The target is a Trm112 family protein from the archaeal phylum Nitrososphaerota. Its site combines two short helical stretches with loops and is largely hydrophobic, with several charged residues.

Target sequence: MNKKMMDMLVCPIDKQFPLEIFEAESKEEIVVEGALYCNKCSRFYPIIEEIPIMLPDELRDKKQDMEFLDKNQKKLPEKIIKYAKPWHV

Starting binder, a 90-residue minibinder: SEEVLFDLLAEIAKASPEEQEKGLEKLAEAAKKEEYDPEFAEVLEEIAKNGGRVDLKVFYEVVKKMKSFKGKNRKFQIQILTVLLSIANQ

Predicted complex (target, then binder):
């Protein structure tokens, strides 16, 4: 994900702007793996293979999301790993 | 070419509603000149025809089509549509 996108992205649920970004793996201005976080609804949105998965809950893949959280437990903040919506570790 | 599309997208995000429609048309035309997934330009044209507005039903159709993208430009096409959906939600 190009970090320039942060100026254009809102939470798909409640339109909160700006979102917070947490980088697990990056190359310069490109976030390869990380998370977006809405501090209004406490939802996280994974960034996987440079792609932000900014979907409403009903379109999310729980298995994929839980694997992402497990993989990144030590690189992402506790508010995402243990407390975020739609699910957490 | 991806840089051109991303620059057009950034201009669309800052534009008035009337200018957003014109920007989306330019984005769709630029996309046709590349080896993008067939539905990508079609989605852009459909959004442009609705004045850049994406209601909830159209939102889900766009997301569904993004999952079908498989070409070398998949990542970039998804990023473009992700930003357009976000702009439409504002």
């Amino acid at each position: 994900m190009n970090k320039k996108m942060m100026d254009m992205l809102v939470c798909p649920i409640d339109k909160q702007f700006p979102l917070e970004i947490f980088e697990a793996e990056s190359k310069e201005e490109i976030v390869v793996e990380g998370a977006l976080y809405c501090n209004k609804c406490s939802r996280f949105y994974p960034i996987i293979e440079e792609i932000p998965i900014m979907l409403p809950d009903e379109l999310r893949d729980k298995k994929q999301d839980m694997e992402f959280l497990d993989k990144n437990q030590k690189k992402l903040p506790e508010k995402i790993i243990k407390y975020a919506k739609p699910w957490h570790v | 070419s991806e840089e051109v599309l991303f620059d057009l997208l950034a201009e669309i995000a800052k534009a008035s509603p009337e200018e957003q429609e014109k920007g989306l048309e330019k984005l769709a035309e630029a996309a046709k000149k590349e080896e993008y997934d067939p539905e990508f330009a079609e989605v852009l044209e459909e959004i442009a025809k609705n004045g850049g507005r994406v209601d909830l039903k159209v939102f889900y159709e766009v997301v569904k089509k993004m999952k079908s993208f498989k070409g070398k430009n998949r990542k970039f096409q998804i990023q473009i549509l992700t930003v357009l959906l976000s702009i439409a939600n504002q």

All structures and outcomes here are computed rather than measured, so every binding effect is a prediction.

Binder helix 1 initially lies against target Lys4, Met5 and Met8, and helix 4 against target Leu55, Pro56, Glu58 and Leu59. Helix 5 and its tail reach target Met5, Met8 through Val10, Lys15, Ile51 and Met54. Each candidate mutates the working design, the best binder so far, and is compared with it.

## Candidate 1: Gln79 to Ala, Thr82 to Glu

In helix 5, Gln79 touches target Met5 and Thr82 touches target Met54. With both mutations, the predicted grip loosens sharply. The complex has no reliable pose. A charge beside hydrophobic residues may be costly, but the two effects cannot be separated.

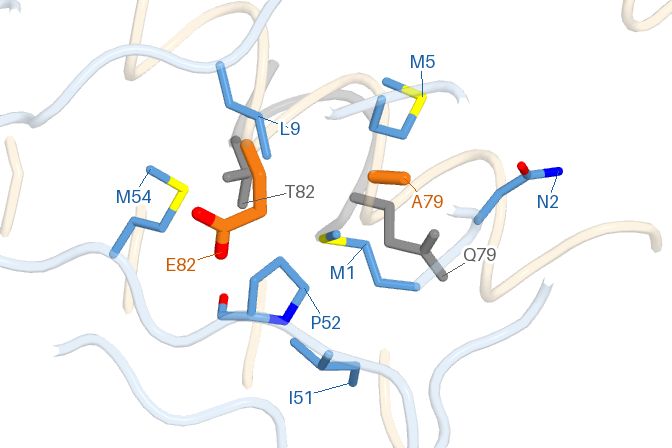
Thr82 to Glu and Gln79 to Ala near target Met5, Ile51 and Met54, with old side chains gray, new ones orange and target residues blue. Each close-up shows one of several predicted models, with close polar atoms joined by dashes; the text counts only contacts that most of the models share.

## Candidate 2: Phe6 to Gly, Ser86 to Gly

Phe6 in helix 1 rests on target Lys4, Met5 and Met8. Ser86 in helix 5 touches target Leu9 and hydrogen-bonds to the backbone of target Met8 and Val10. Following the mutations, the complex shows severely impaired computed binding. Its arrangement is uncertain, perhaps because glycine both removes side-chain contacts and destabilizes helices.

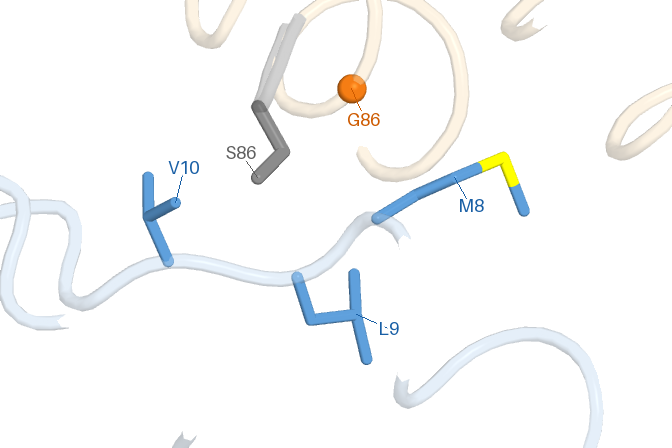
Ser86 to Gly beside target Met8, Leu9 and Val10.

## Candidate 3: Ser86 to Ile

This mutation replaces the hydroxyl that bonds to the target backbone with a branched hydrocarbon. Per the model, binding moves downward. No dependable pose emerges, and the position plausibly needs a small polar side chain.

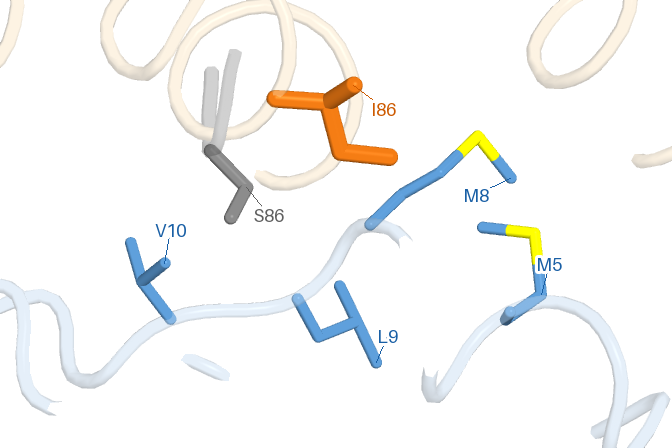
Ser86 to Ile near target Met5, Met8, Leu9 and Val10.

## Candidate 4: Asn89 to Pro

Asn89, in the tail, hydrogen-bonds through its backbone to target Lys15. Proline greatly boosts predicted binding and enters the working design. It makes no lasting contact itself, but the backbones of binder Ser86 and Ala88 now bond to target Lys15, and binder Leu56 meets target Glu58. The rigid ring may hold the tail in a favorable shape.

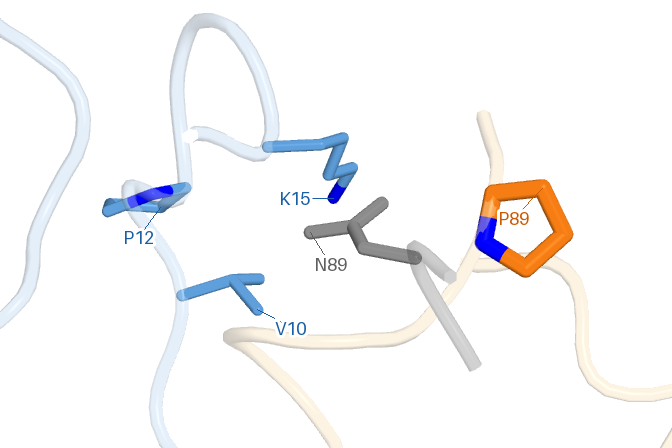
Asn89 to Pro near target Val10, Pro12 and Lys15.

## Candidate 5: Ser86 to Trp

Ser86 now bonds to the target's Val10 backbone and Lys15. The tryptophan variant's modeled grip loosens greatly. Trp86 touches target Pro12 and Met54 and bonds to the backbone of target Val10 and Met54, but the binder shifts, losing contacts with target Glu50, Pro56 and Glu58. The ring seems too large for the original fit.

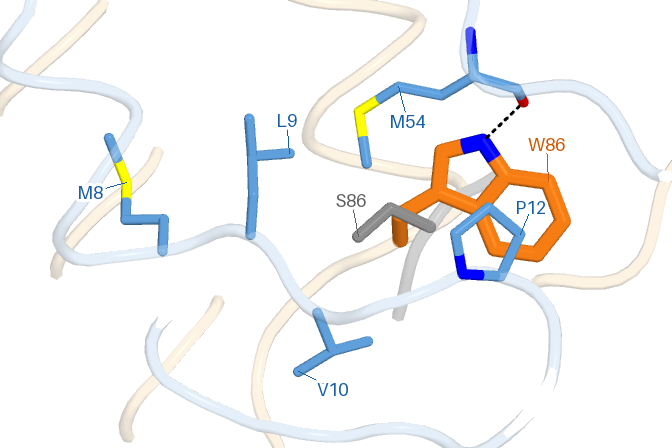
Ser86 to Trp among target Val10, Pro12 and Met54.

## Candidate 6: Phe59 to Ile

Phe59 in helix 4 lies against target Leu55, Pro56 and Leu59. Following the mutation, predicted binding is strongly impaired. Ile59 has no stable contact, and binder Leu56 leaves target Glu58. In this setting, the shorter side chain apparently cannot reach the target.

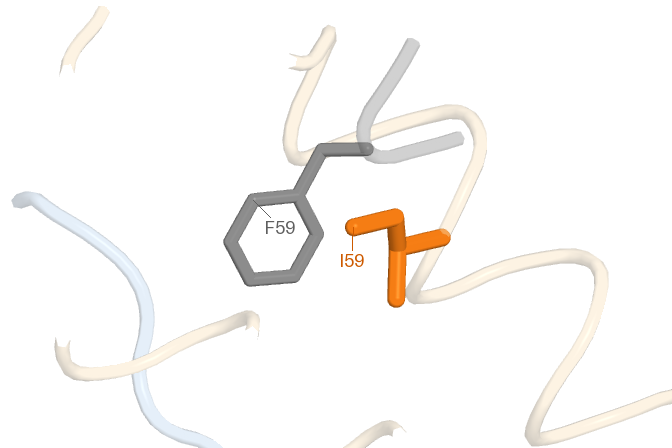
Phe59 to Ile, with the old binder overlaid on the new pose and no target residue near enough to draw.

## Candidate 7: Phe59 to Val

Valine replaces the same ring facing target Leu55, Pro56 and Leu59. Per the model, binding moves far downward. Val59 also fails to hold contact. Binder Tyr60 and Thr82 gain packing while Phe6, Leu56 and Val83 lose some, suggesting a disturbance across the interface.

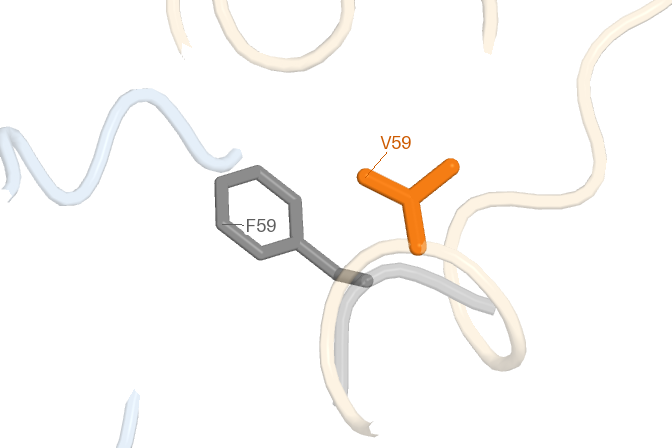
Phe59 to Val, with the old binder overlaid on the new pose and no target residue within drawing range.

## Candidate 8: Ala13 to Gly, Leu56 to Phe

Ala13 in helix 1 touches target Met8, and Leu56 in helix 4 touches target Pro56, Glu58 and Leu59. The pair greatly reduces expected binding. Gly13 loses its contact, Phe56 keeps only target Glu58 and Leu59, and binder Phe6 leaves target Lys4. Either mutation could be responsible.

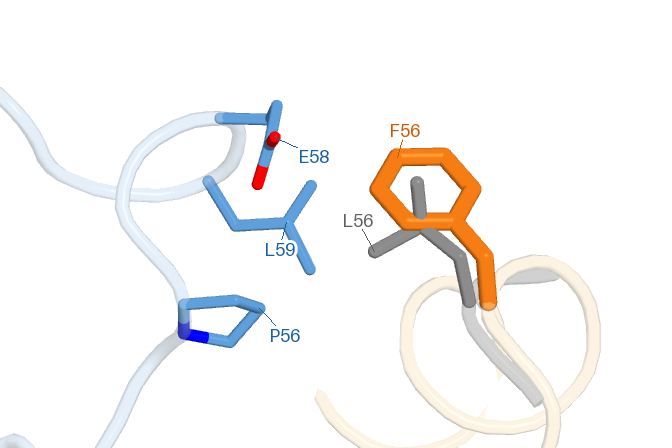
Leu56 to Phe beside target Pro56, Glu58 and Leu59.

## Candidate 9: Phe59 to Gln, Tyr60 to Ala

Both helix 4 aromatics touch target Leu59, and Phe59 also covers target Leu55 and Pro56. The predicted grip tightens markedly, and both mutations are carried forward. Gln59 touches target Pro56, Ala60 touches target Leu59, and binder Ser86 gains target Met54, although two contacts with target Met5 disappear. Less bulk may let the helix seat better.

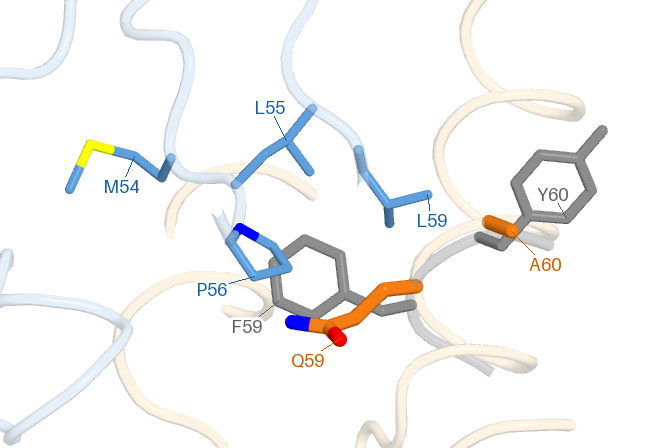
Phe59 to Gln and Tyr60 to Ala facing target Leu55, Pro56 and Leu59.

## Candidate 10: Phe6 to Met, Leu56 to Lys

Phe6 now rests on target Met8, and Leu56 on target Glu58 and Leu59. Following the mutations, the modeled complex shows much weaker binding. Met6 meets target Met5 instead, Lys56 only grazes target Glu58, and binder Ser86 leaves target Met54. Lost hydrophobic packing at either position may outweigh new contacts by binder Lys75 and Gln79.

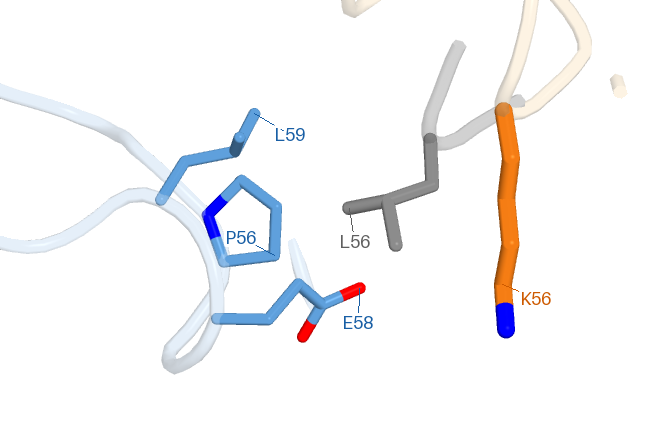
Leu56 to Lys beside target Pro56, Glu58 and Leu59.

## Candidate 11: Gln59 to Ile

Gln59 touches only target Pro56. With isoleucine, computed binding moves neither up nor down, so glutamine stays. Ile59 adds target Leu59, while binder Ser86 loses target Met54. This binder differs from candidate 6 only in having Ala60 for Tyr60, which suggests that removing the tyrosine drives much of candidate 9's gain.

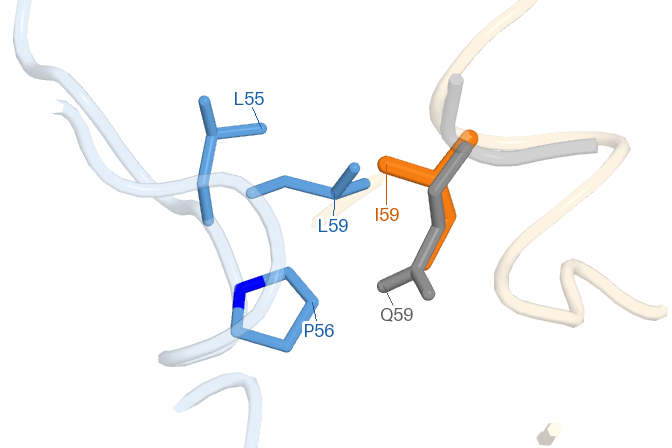
Gln59 to Ile near target Leu55, Pro56 and Leu59.

## Candidate 12: Leu85 to Pro

Leu85 in helix 5 only brushes target Pro12, Met54 and Leu55. Proline drastically reduces predicted binding. It holds no contact, and binder Leu9, Leu56 and Thr82 lose target Met8, Glu58 and Pro52, respectively. Lacking a backbone amide hydrogen, proline probably distorts the helix.

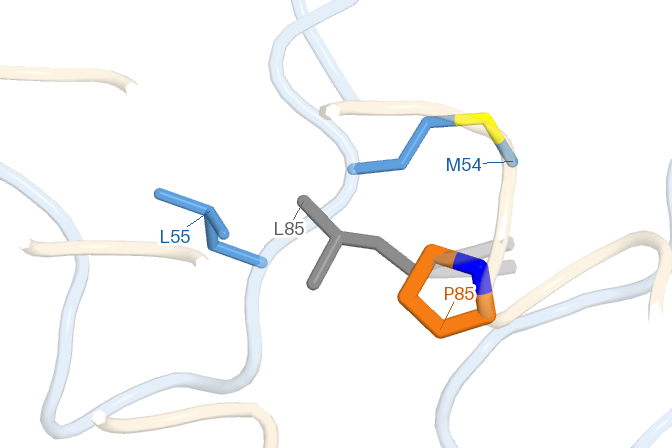
Leu85 to Pro near target Met54 and Leu55.

## Candidate 13: Lys75 to His

Lys75 in helix 5 forms a salt bridge with target Glu50. The histidine variant's computed grip loosens greatly. A hydrogen bond replaces the bridge, and although binder Arg74 now pairs with target Glu50, packing against target Met54 and Pro56 is lost. The shorter residue may draw the binder off that patch.

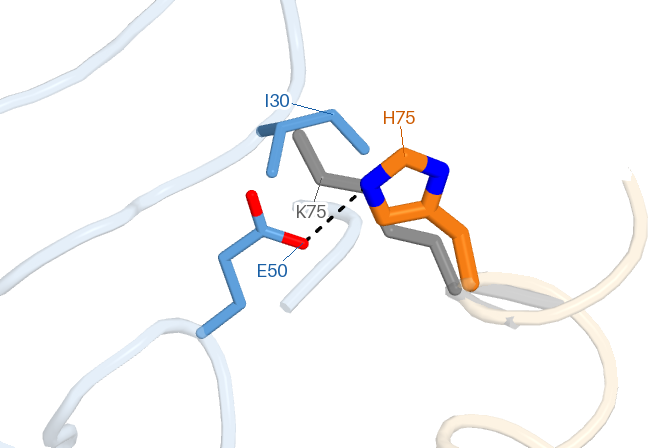
Lys75 to His near target Ile30 and Glu50, with the old binder overlaid on the new pose.

## Candidate 14: Lys75 to Arg

Arginine keeps the positive charge with which Lys75 engages target Glu50. Following the mutation, predicted binding is impaired. Arg75 touches that glutamate without a salt bridge, so charge alone appears insufficient.

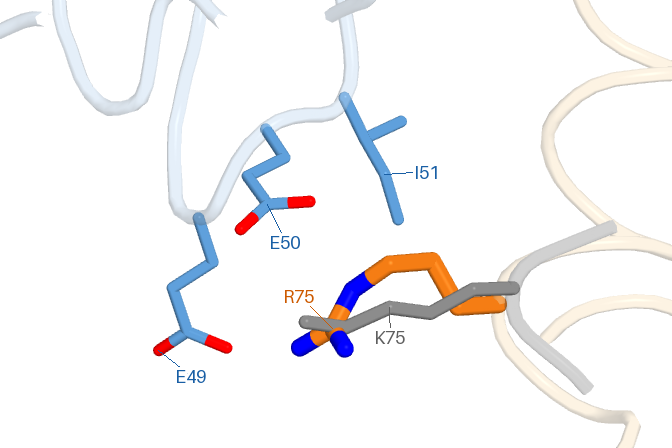
Lys75 to Arg beside target Glu49, Glu50 and Ile51.

## Candidate 15: Gln59 to Trp, Ala60 to Val

Gln59 touches target Pro56, and Ala60 touches target Leu59. Per the model, enlarging both moves binding downward. Trp59 spreads over target Pro12, Met54, Leu55, Pro56 and Leu59, and Val60 keeps its partner, but binder Val63 and Ser86 lose packing. The added bulk may prop the interface apart.

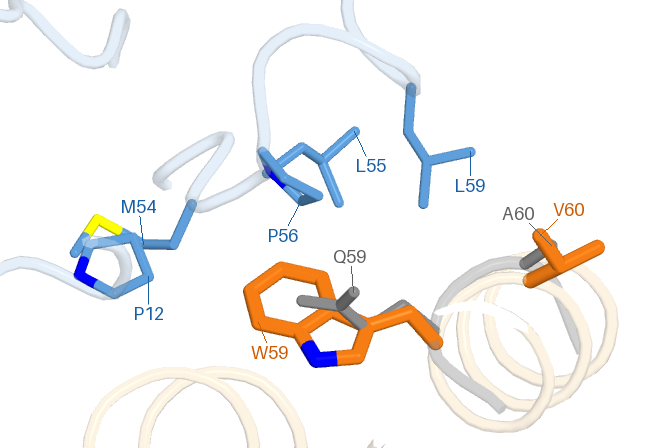
Gln59 to Trp and Ala60 to Val facing target Pro12, Leu55, Pro56 and Leu59.

## Candidate 16: Thr82 to Phe

Thr82 touches target Pro52 and Met54. Phenylalanine boosts expected binding and joins the working design. Its ring spans target Ile51 through Leu55, while binder Phe6 regains target Met5 and Lys75 settles against target Glu50 and Ile51. A broad nonpolar face likely suits this hydrophobic loop.

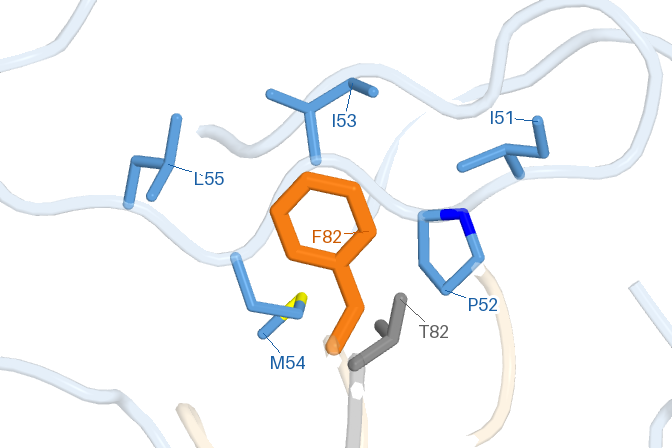
Thr82 to Phe against target Ile51 through Leu55.

## Candidate 17: Leu56 to Arg

Leu56 lies against target Glu58 and Leu59. The predicted grip neither tightens nor loosens, and leucine stays. Arg56 forms a salt bridge with target Glu58 and touches target Pro56 but leaves target Leu59, an apparently even trade.

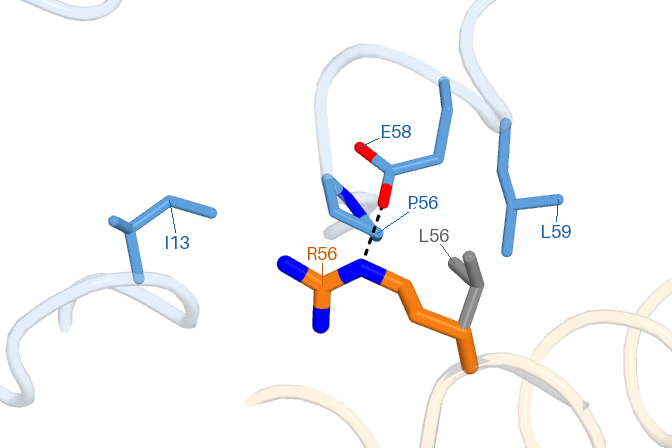
Leu56 to Arg near target Pro56, Glu58 and Leu59.

## Candidate 18: Lys75 to His, Ile78 to Met

Both helix 5 residues touch target Ile51, and Lys75 bridges to target Glu50. Following the mutations, modeled binding is essentially unchanged, and neither is kept. Both retain target Ile51, and His75 hydrogen-bonds to target Glu49. The contrast with candidate 13 could reflect anchoring by binder Phe82 or compensation by Met78.

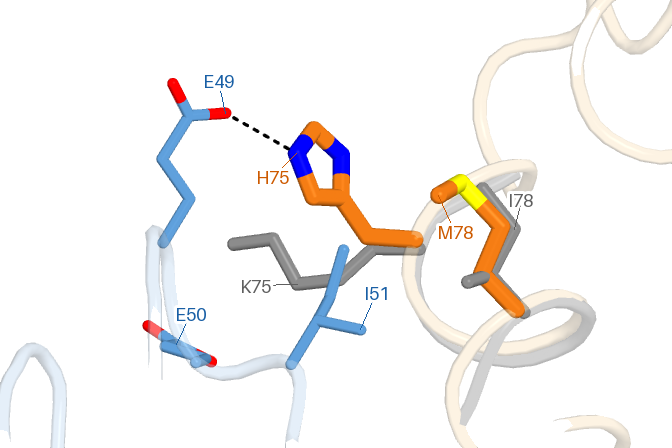
Lys75 to His and Ile78 to Met beside target Glu49, Glu50 and Ile51.

## Candidate 19: Lys75 to Ile

This mutation removes the charge paired with target Glu50. Per the model, binding stays about level, and lysine remains. Ile75 merely skims target Glu49, Glu50 and Ile51, suggesting that the salt bridge is dispensable once binder Phe82 is present.

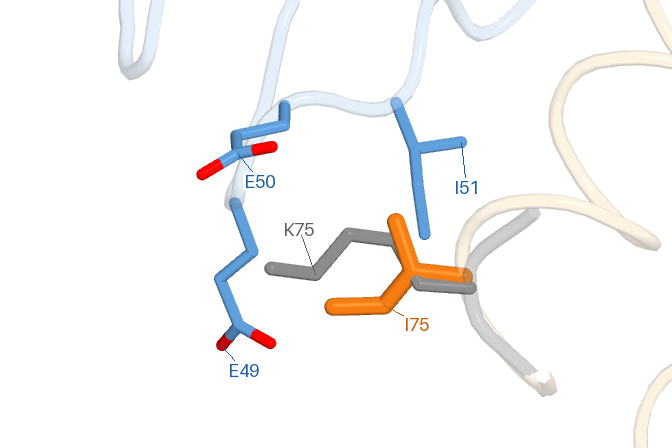
Lys75 to Ile beside target Glu49, Glu50 and Ile51.

## Final design

Candidate 16 is the best overall, with predicted binding far better than the start. It carries Phe59 to Gln, Tyr60 to Ala, Thr82 to Phe and Asn89 to Pro.

Final sequence: SEEVLFDLLAEIAKASPEEQEKGLEKLAEAAKKEEYDPEFAEVLEEIAKNGGRVDLKVQAEVVKKMKSFKGKNRKFQIQILFVLLSIAPQ

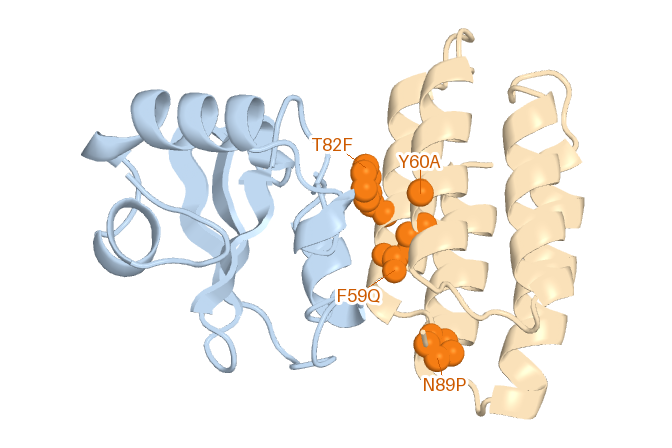
The final complex, with the target pale blue, the binder pale orange and side chains that differ from the start as orange spheres.

## What the target wants

The predictions favor hydrophobic coverage of two patches. Binder Phe82, supported by Ile78 and Val63, covers target Ile51 through Leu55, while binder Phe6, Leu9, Ala13 and Val83 gather around target Met8. They also favor a small hydrogen-bonding serine at binder position 86 and a proline at 89, with the nearby backbone engaging target Lys15.

On helix 4, the preferred arrangement is a small Ala60 beside a medium-sized glutamine or isoleucine at 59, with leucine or arginine at 56. Lysine is favored at 75 alongside Thr82, but matters less alongside Phe82.

The predictions disfavor bulk at 86, proline at 85 within helix 5, and isoleucine or valine at 59 while Tyr60 remains. Paired mutations argue less conclusively against glycine at helical contacts, a negative charge at 82, and enlarging 59 and 60 together. Extra contacts at one residue are no guarantee of better predicted binding when others are displaced.